Our target was the IIB component of a bacterial sorbose-specific phosphotransferase system. The site was a surface of helix, strands and loops, where hydrophobic side chains lay among charged ones. The binder was a nanobody, numbered here sequentially along its chain, as is the target. All the structures and binding outcomes you will meet came from computation, and none was measured.

The target sequence was: MTLVRIDNRLIHGQIIETWLPYTGAKNVVVANDELAHDILQQEIMSLAIPQAVKSSFVTVEEVPAIMSRLFSAPGDHDSIILFSSCADARRAFDSGFDFHVLNIGNVHYSPGKRQVSPSVALSDEDETCLRHLNRKGVELDFRCVPNDPVQVRF

The starting nanobody was: QVQLQESGGGLVQPGGSLRLSCAASGRSFSDSSTSWFRQAPGKEREFVATAFRYVDLAFYADSVQGRFTVSRDNAKNTVYLQMNSLKPEDTAVYYCAIGGLRFNRRPPGYWGQGTQVTVSS

Backbone model:
């Protein structure tokens, strides 16, 4: 129903070309405190989004209210929710945004992080954050793209 | 449908080691985290460890951290639990499960039959 994803790049071609068709999402919610206040960057990112898809750029604190409003509206509620960090996803969850699956799709390496897959490098703080969410019942999904070779071999 | 078969249990002295295996038949094993749980007589089933697919990451219960290691062989559809420095309190039936989220009481998608581990002097 709703894809909740961590991606350091937020909106980019991989989201548009793979996850958006895969989910059938009609809404893209980008939750990032800095971006929520950067109108120029929002306009630039919006150019990549198909016109049939509604986009929203919100603070992390706004996510529970925005998602509640989307789920109560008539029509198709399929959405993609993007966070740039594990900490932001945790903050939204702890503030009342209930989700059952978190996709950790793109988290860039930086000094002090451990590479755990080709697209994901985690700090100790990231692992603590993901462990917290997992203990709260959130399933962790480390697919970078929807079509894993094992899943598409039928 | 997925069927899970645990193996590798047995009787071992304190301080010993065992390696448990969880083999899956079917197709759903490819998507999921795989978790180990255990149940001692008269106690509730408790979380032991989770291995995640496609990533070098595992979570452990505090009681086994540093002693137990999970690993995954995706080509064989098999998950392993290496148990070192075993203690009598590790005595339990060990289960593997697909999608095992221990903390919210949501059941895993599938459970295995279990394998007995007994640690006794």
């Amino acid at each position: 129903m709703t894809l909740v994803r961590i991606d350091n790049r937020l909106i980019h071609g991989q989201i548009i070309e793979t996850w958006l068709p895969y989910t059938g999402a009609k809404n893209v919610v980008v939750a990032n405190d800095e971006l929520a206040h950067d109108i120029l960057q929002q306009e630039i990112m919006s150019l990549a989004i198909p016109q049939a898809v509604k986009s929203s750029f919100v603070t992390v604190e706004e996510v529970p209210a925005i998602m509640s409003r989307l789920f109560s509206a008539p029509g198709d509620h399929d959405s993609i929710i993007l966070f740039s960090s594990c900490a932001d996803a945790r903050r939204a969850f702890d503030s009342g945004f209930d989700f059952h699956v978190l996709n950790i799709g793109n988290v860039h390496y930086s000094p002090g992080k451990r590479q755990v897959s080709p697209s994901v490098a985690l700090s100790d703080e990231d692992e603590t954050c993901l462990r917290h969410l997992n203990r709260k019942g959130v399933e962790l999904d480390f697919r970078c793209v929807p079509n894993d070779p094992v899943q598409v071999r039928f | 449908q997925v069927q899970l078969q645990e193996s590798g249990g047995g009787l071992v002295q304190p301080g010993g080691s065992l390696r448990l295996s969880c083999a899956a038949s079917g197709r759903s094993f490819s998507d999921s985290s795989t978790s180990w749980f255990r149940q001692a007589p008269g106690k509730e089933r408790e979380f032991v460890a989770t291995a995640f697919r496609y990533v070098d990451l595992a979570f452990y219960a505090d009681s086994v951290q540093g002693r137990f290691t999970v690993s995954r062989d995706n080509a064989k559809n098999t998950v392993y639990l290496q148990m070192n420095s075993l203690k009598p309190e590790d005595t339990a039936v060990y289960y593997c499960a697909i999608g095992g989220l221990r903390f919210n009481r949501r059941p895993p998608g599938y459970w295995g039959q279990g394998t007995q581990v007994t640690v006794s002097s």

In the starting model, the binder's CDR2 laid F52, V55, L57 and F59 across a hydrophobic patch that included the target's V116, L130, L140 and F142. Around it, binder D56 paired with target R114, and binder D62 with target R131 and R135. A script chose the substitutions, always applying them to the best design so far, the parent sequence.

We began with S to G at position 30, F to N at 52 and R to A at 106, which together were predicted to weaken binding. No reliable pose emerged. The binder's F52 had rested against target L140 and F142, and R106 had formed a salt bridge with target E139. Losing either could have mattered, while S30 had only grazed the target.

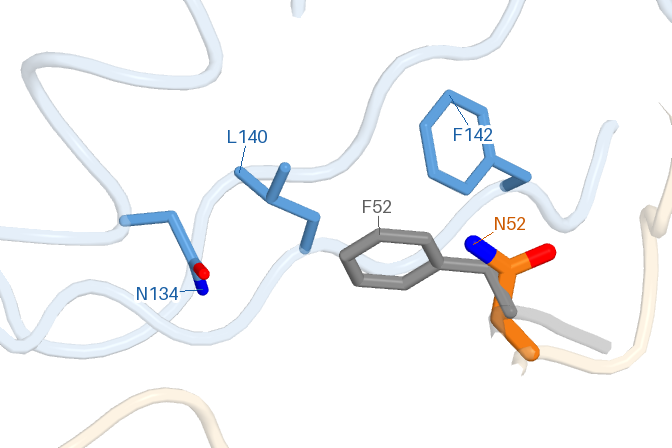
F to N at position 52, laid onto the parent's pose near target N134, L140 and F142, with the old side chain gray, the new one orange and target residues blue. In every panel, a dashed line is a polar contact in that particular model; the text goes by what most predictions agree on, which may be fewer bonds.

With S to R at position 30, F to H at 52 and F to W at 103, predicted affinity decreased, again without a dependable pose. Histidine kept a ring at 52 but a more polar one, perhaps a poor partner for the target's L140 and F142. Binder F103 had made no lasting contact, and the three effects could not be separated.

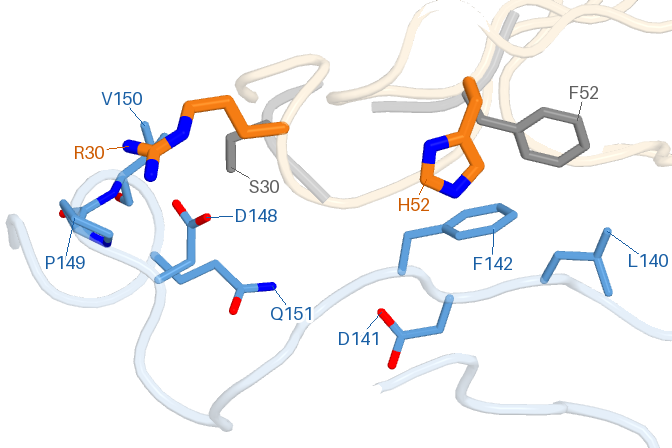
F to H at position 52 and S to R at 30, laid onto the parent's pose near target L140, F142 and V150.

The next mutant, R to Y at position 53, D to F at 56 and F to Y at 103, came out behind in the prediction and could not be placed with confidence. Binder D56 had held target R114 through a salt bridge and a backbone hydrogen bond, and had paired backbones with target V116. Phenylalanine cannot form that salt bridge, making it a likelier cause than the changes at the marginal positions 53 and 103.

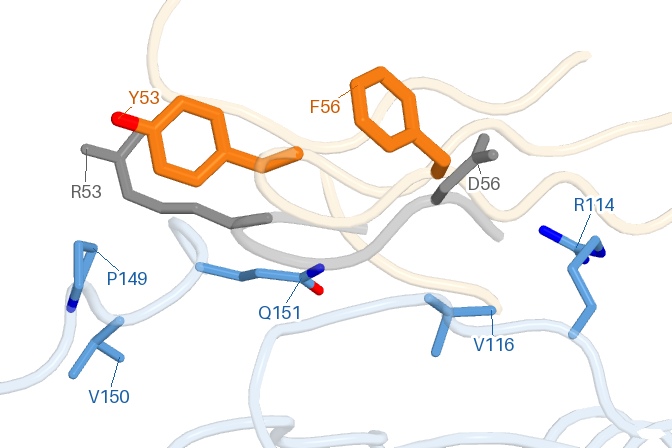
D to F at position 56 and R to Y at 53, with target R114, V116 and V150.

Y to G at position 54, F to P at 103 and N to G at 104 were predicted to strengthen binding greatly, and this mutant became the parent sequence. The pose shifted. Binder Y54 had leaned on target D148, whereas the glycine just brushed target V116, S117 and V150. Positions 103 and 104, in CDR3, had no consistent contact before or after. The contacts did not explain the gain, though glycine and proline may have let the loops adopt better-fitting shapes.

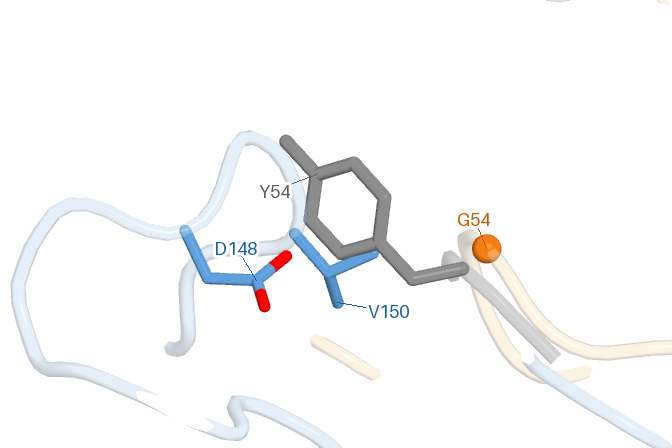
Y to G at position 54, beside target D148 and V150.

Predicted affinity fell sharply with S to E at position 32, L to F at 57 and F to Y at 59, and no trustworthy pose remained. Binder L57 had fitted against target L122, E127 and F142, and F59 against L130, R131, N134 and L140. Both replacements were larger and may have crowded the patch. The glutamate also added negative charge where S32 had skimmed the target's acidic E139 and D141.

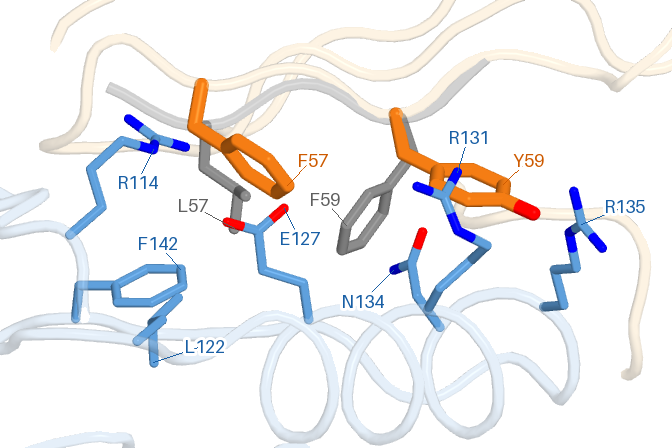
F to Y at position 59 and L to F at 57, laid onto the parent's pose near target L122, E127, N134 and F142.

A mutant with D to Y at position 31, S to I at 32 and F to E at 59 was predicted to bind much worse, with no settled placement. Binder positions 31 and 32 had contributed little contact. At 59, a carboxylate replaced the ring covering target L130 and L140, plausibly a costly trade even with target R131 nearby.

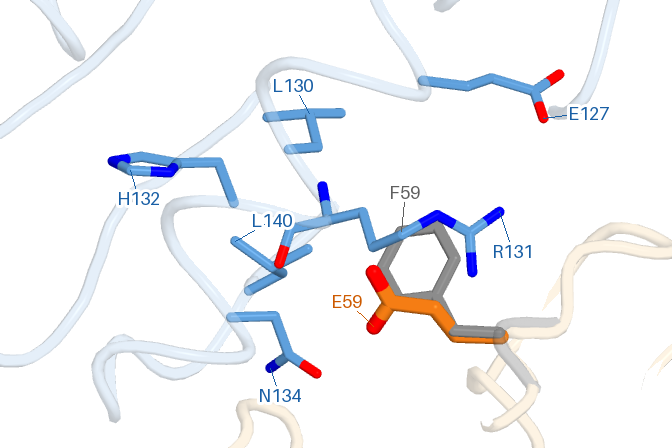
F to E at position 59, laid onto the parent's pose among target L130, R131, N134 and L140.

R to W at position 27, S to T at 32 and G to R at 100 were predicted to weaken binding. The pose moved, and binder positions 27 and 32 lost their faint contacts. Binder G100 had hydrogen-bonded through its backbone to target E139, but the arginine hardly reached that residue, despite its opposite charge. The shift also left binder R53 near target R143, a potentially repulsive pairing.

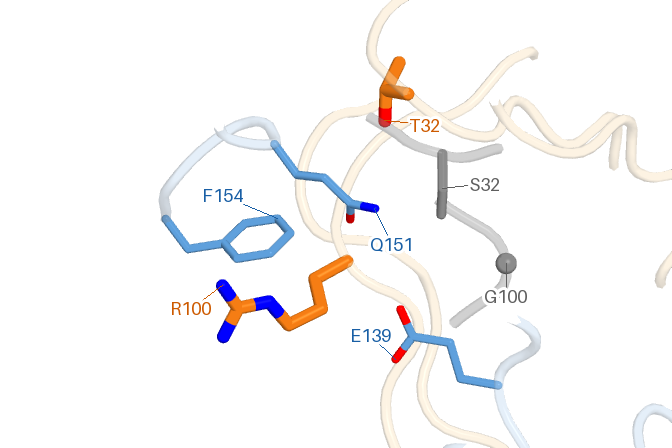
G to R at position 100 and S to T at 32, with the old binder laid onto the new pose near target E139, Q151 and F154.

Combining S to M at position 32, V to L at 55 and R to D at 102 put the design far behind in the prediction, without a credible pose. Binder V55 had nestled against target V116 and F142, where the longer leucine may not have fitted. The other two positions had made only glancing contacts, but could not be cleared of blame.

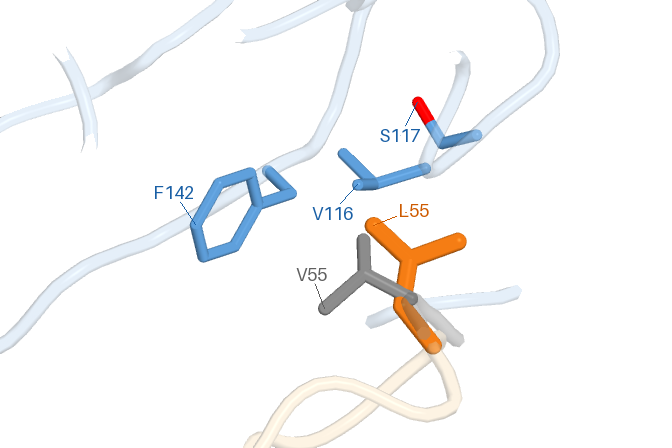
V to L at position 55, laid onto the parent's pose beside target V116, S117 and F142.

For R to Y at position 53, F to Y at 59 and G to V at 100, predicted affinity decreased steeply, and the pose was again uncertain. Valine might have disturbed the backbone bond from binder G100 to target E139. Tyrosine at 59 had now appeared in two heavy losses, suggesting that its hydroxyl was unwelcome near target L130 and L140, though it was never tested alone.

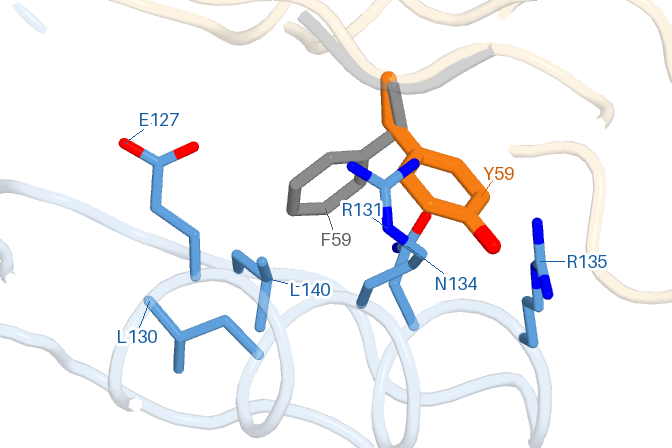
F to Y at position 59, laid onto the parent's pose near target L130, R131, N134 and L140.

A single substitution, G to I at position 99, was predicted to bind worse. The binder's glycine had only just reached target E139, while isoleucine pressed against it and the pose shifted. Notice that more contact did not help, perhaps because a hydrocarbon side chain offers a carboxylate no hydrogen bond.

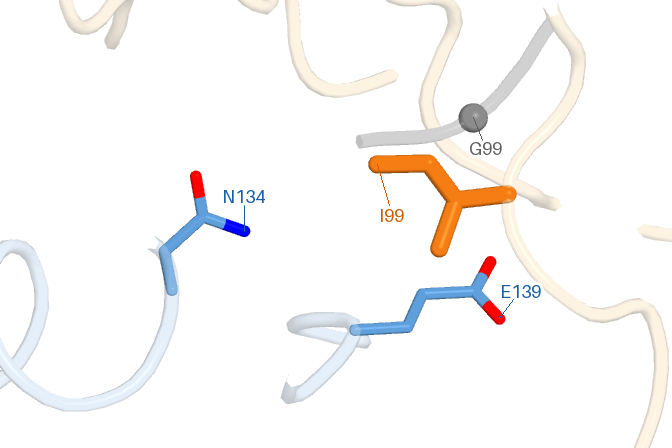
G to I at position 99, with target N134 and E139.

S to N at position 33, also on its own, increased predicted affinity and was carried forward. Serine in this CDR1 position had hydrogen-bonded to target E139. Asparagine kept that bond and added one to the backbone of target L140, probably thanks to its longer reach and its amide group. The gain came even though binder R53 now lay against target R143, and binder R102 close to target R135, both like-charge pairs.

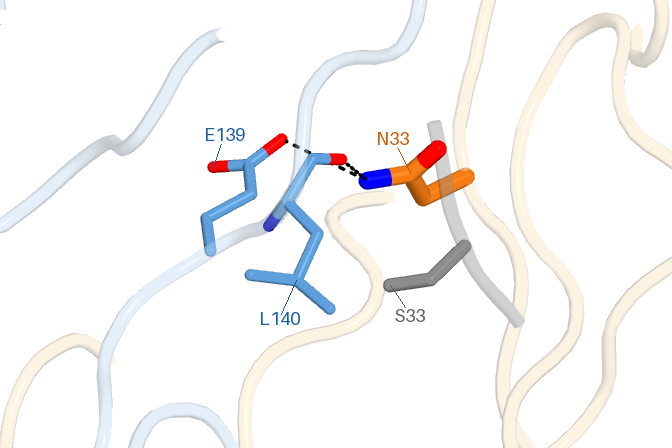
S to N at position 33, beside target E139 and L140.

Then S to N at position 30, R to Q at 102 and R to S at 105 came out far ahead in the prediction, giving a new parent sequence. Binder N30 sat more fully against target V150. Q102 kept the arginine's hydrogen bond to target N134 and its contact with R135, without the like charge. S105 gave up all of the arginine's contacts, including a salt bridge with target D98. Meanwhile, the backbone of binder G100 bonded to target N134 and E139, and binder L101 settled against target G137. Charge relief may have helped CDR3 seat itself, but no one substitution could be credited.

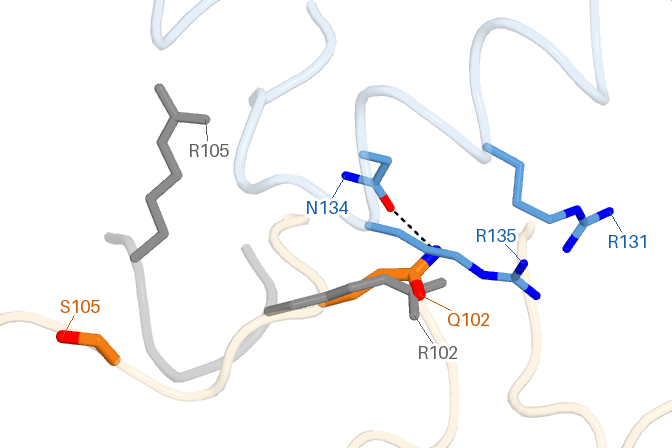
R to S at position 105 and R to Q at 102, with the old binder laid onto the new pose near target R131, N134 and R135.

R to E at position 53, G to D at 99 and L to I at 101 were predicted to weaken binding severely, leaving no convincing pose. Binder R53 had lain along target R143 and V150 and hydrogen-bonded to the backbone of D148, while L101 had covered target G137, V138 and E139. Changing either risked those contacts, and aspartate at 99 may have repelled target E139.

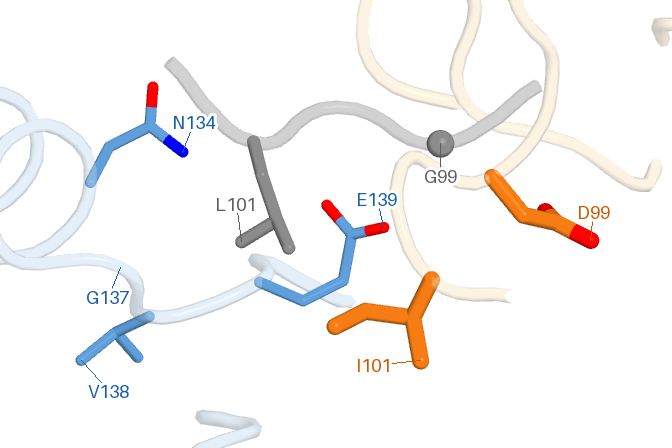
L to I at position 101 and G to D at 99, laid onto the parent's pose near target G137, V138 and E139.

With N to Q at position 33, T to D at 50 and R to V at 53, the mutant was predicted to bind far worse. In a shifted pose, binder Q33 still bonded to target E139 and L140 and reached N134, while V53 paired backbones with target F142. Binder D50 and D31 gained salt bridges to target R135 and R143, respectively. However, binder D56 lost its hold on target R114, V55 left target S117, and position 53 no longer bonded to target D148. The new polar contacts apparently did not repay those losses.

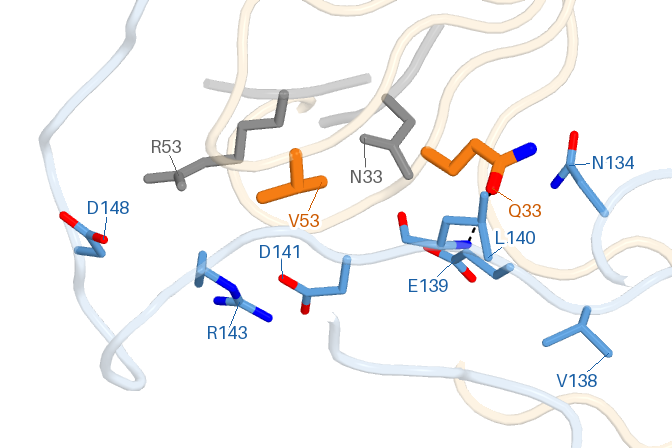
R to V at position 53 and N to Q at 33, with target N134, E139, L140, R143 and D148.

V to M at position 55, L to R at 101 and Q to V at 102 brought a large decrease in predicted affinity, and no pose could be trusted. Methionine, like leucine earlier, may have been too long for the space by target V116 and F142. Arginine put a charge where binder L101 had covered target G137 and V138, and valine could not reproduce the side-chain hydrogen bonding of binder Q102 at target N134.

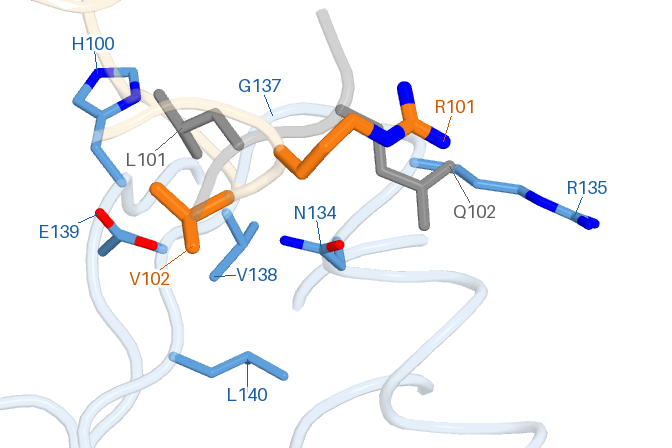
L to R at position 101 and Q to V at 102, laid onto the parent's pose near target N134, R135, G137 and E139.

The best design overall therefore carried N30, N33, G54, Q102, P103, G104 and S105. It was predicted to bind far better than the start, with a confidently modelled interface.

Its sequence was: QVQLQESGGGLVQPGGSLRLSCAASGRSFNDSNTSWFRQAPGKEREFVATAFRGVDLAFYADSVQGRFTVSRDNAKNTVYLQMNSLKPEDTAVYYCAIGGLQPGSRPPGYWGQGTQVTVSS

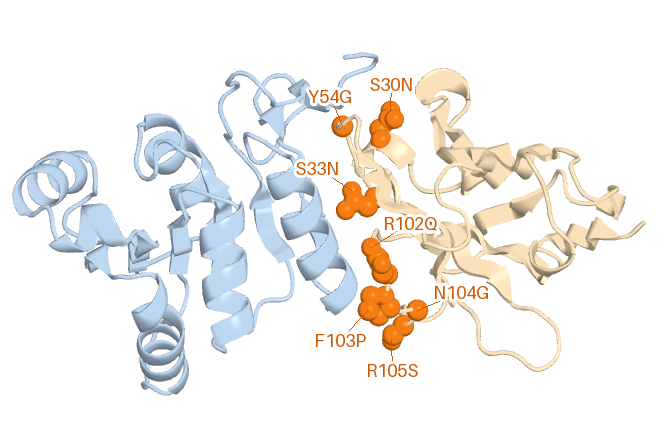
The whole final complex, with the target pale blue, the binder pale orange and the side chains that differ from the start as orange spheres.

So what did this target want? The predictions favored a closely fitted hydrophobic core of binder F52, V55, L57 and F59 over target V116, L130, L140 and F142. At its edges, they favored acidic side chains at binder 56 and 62, facing target R114 and R135, and R53 reaching the backbone of target D148. Along the target's N134 to L140 stretch, they favored neutral amides at binder 33 and 102, leucine at 101, and glycines at 99 and 100, the latter bonding through its backbone. G54, P103 and G104 were favored as a group, possibly for loop shape.

The predictions argued against enlarging the core residues or making them polar, adding bulk beside target E139, and gaining salt bridges at the expense of the one to target R114. Only the substitutions at binder 33 and 99 were ever tested alone, so the other preferences remained inferences from combined changes and modelled contacts.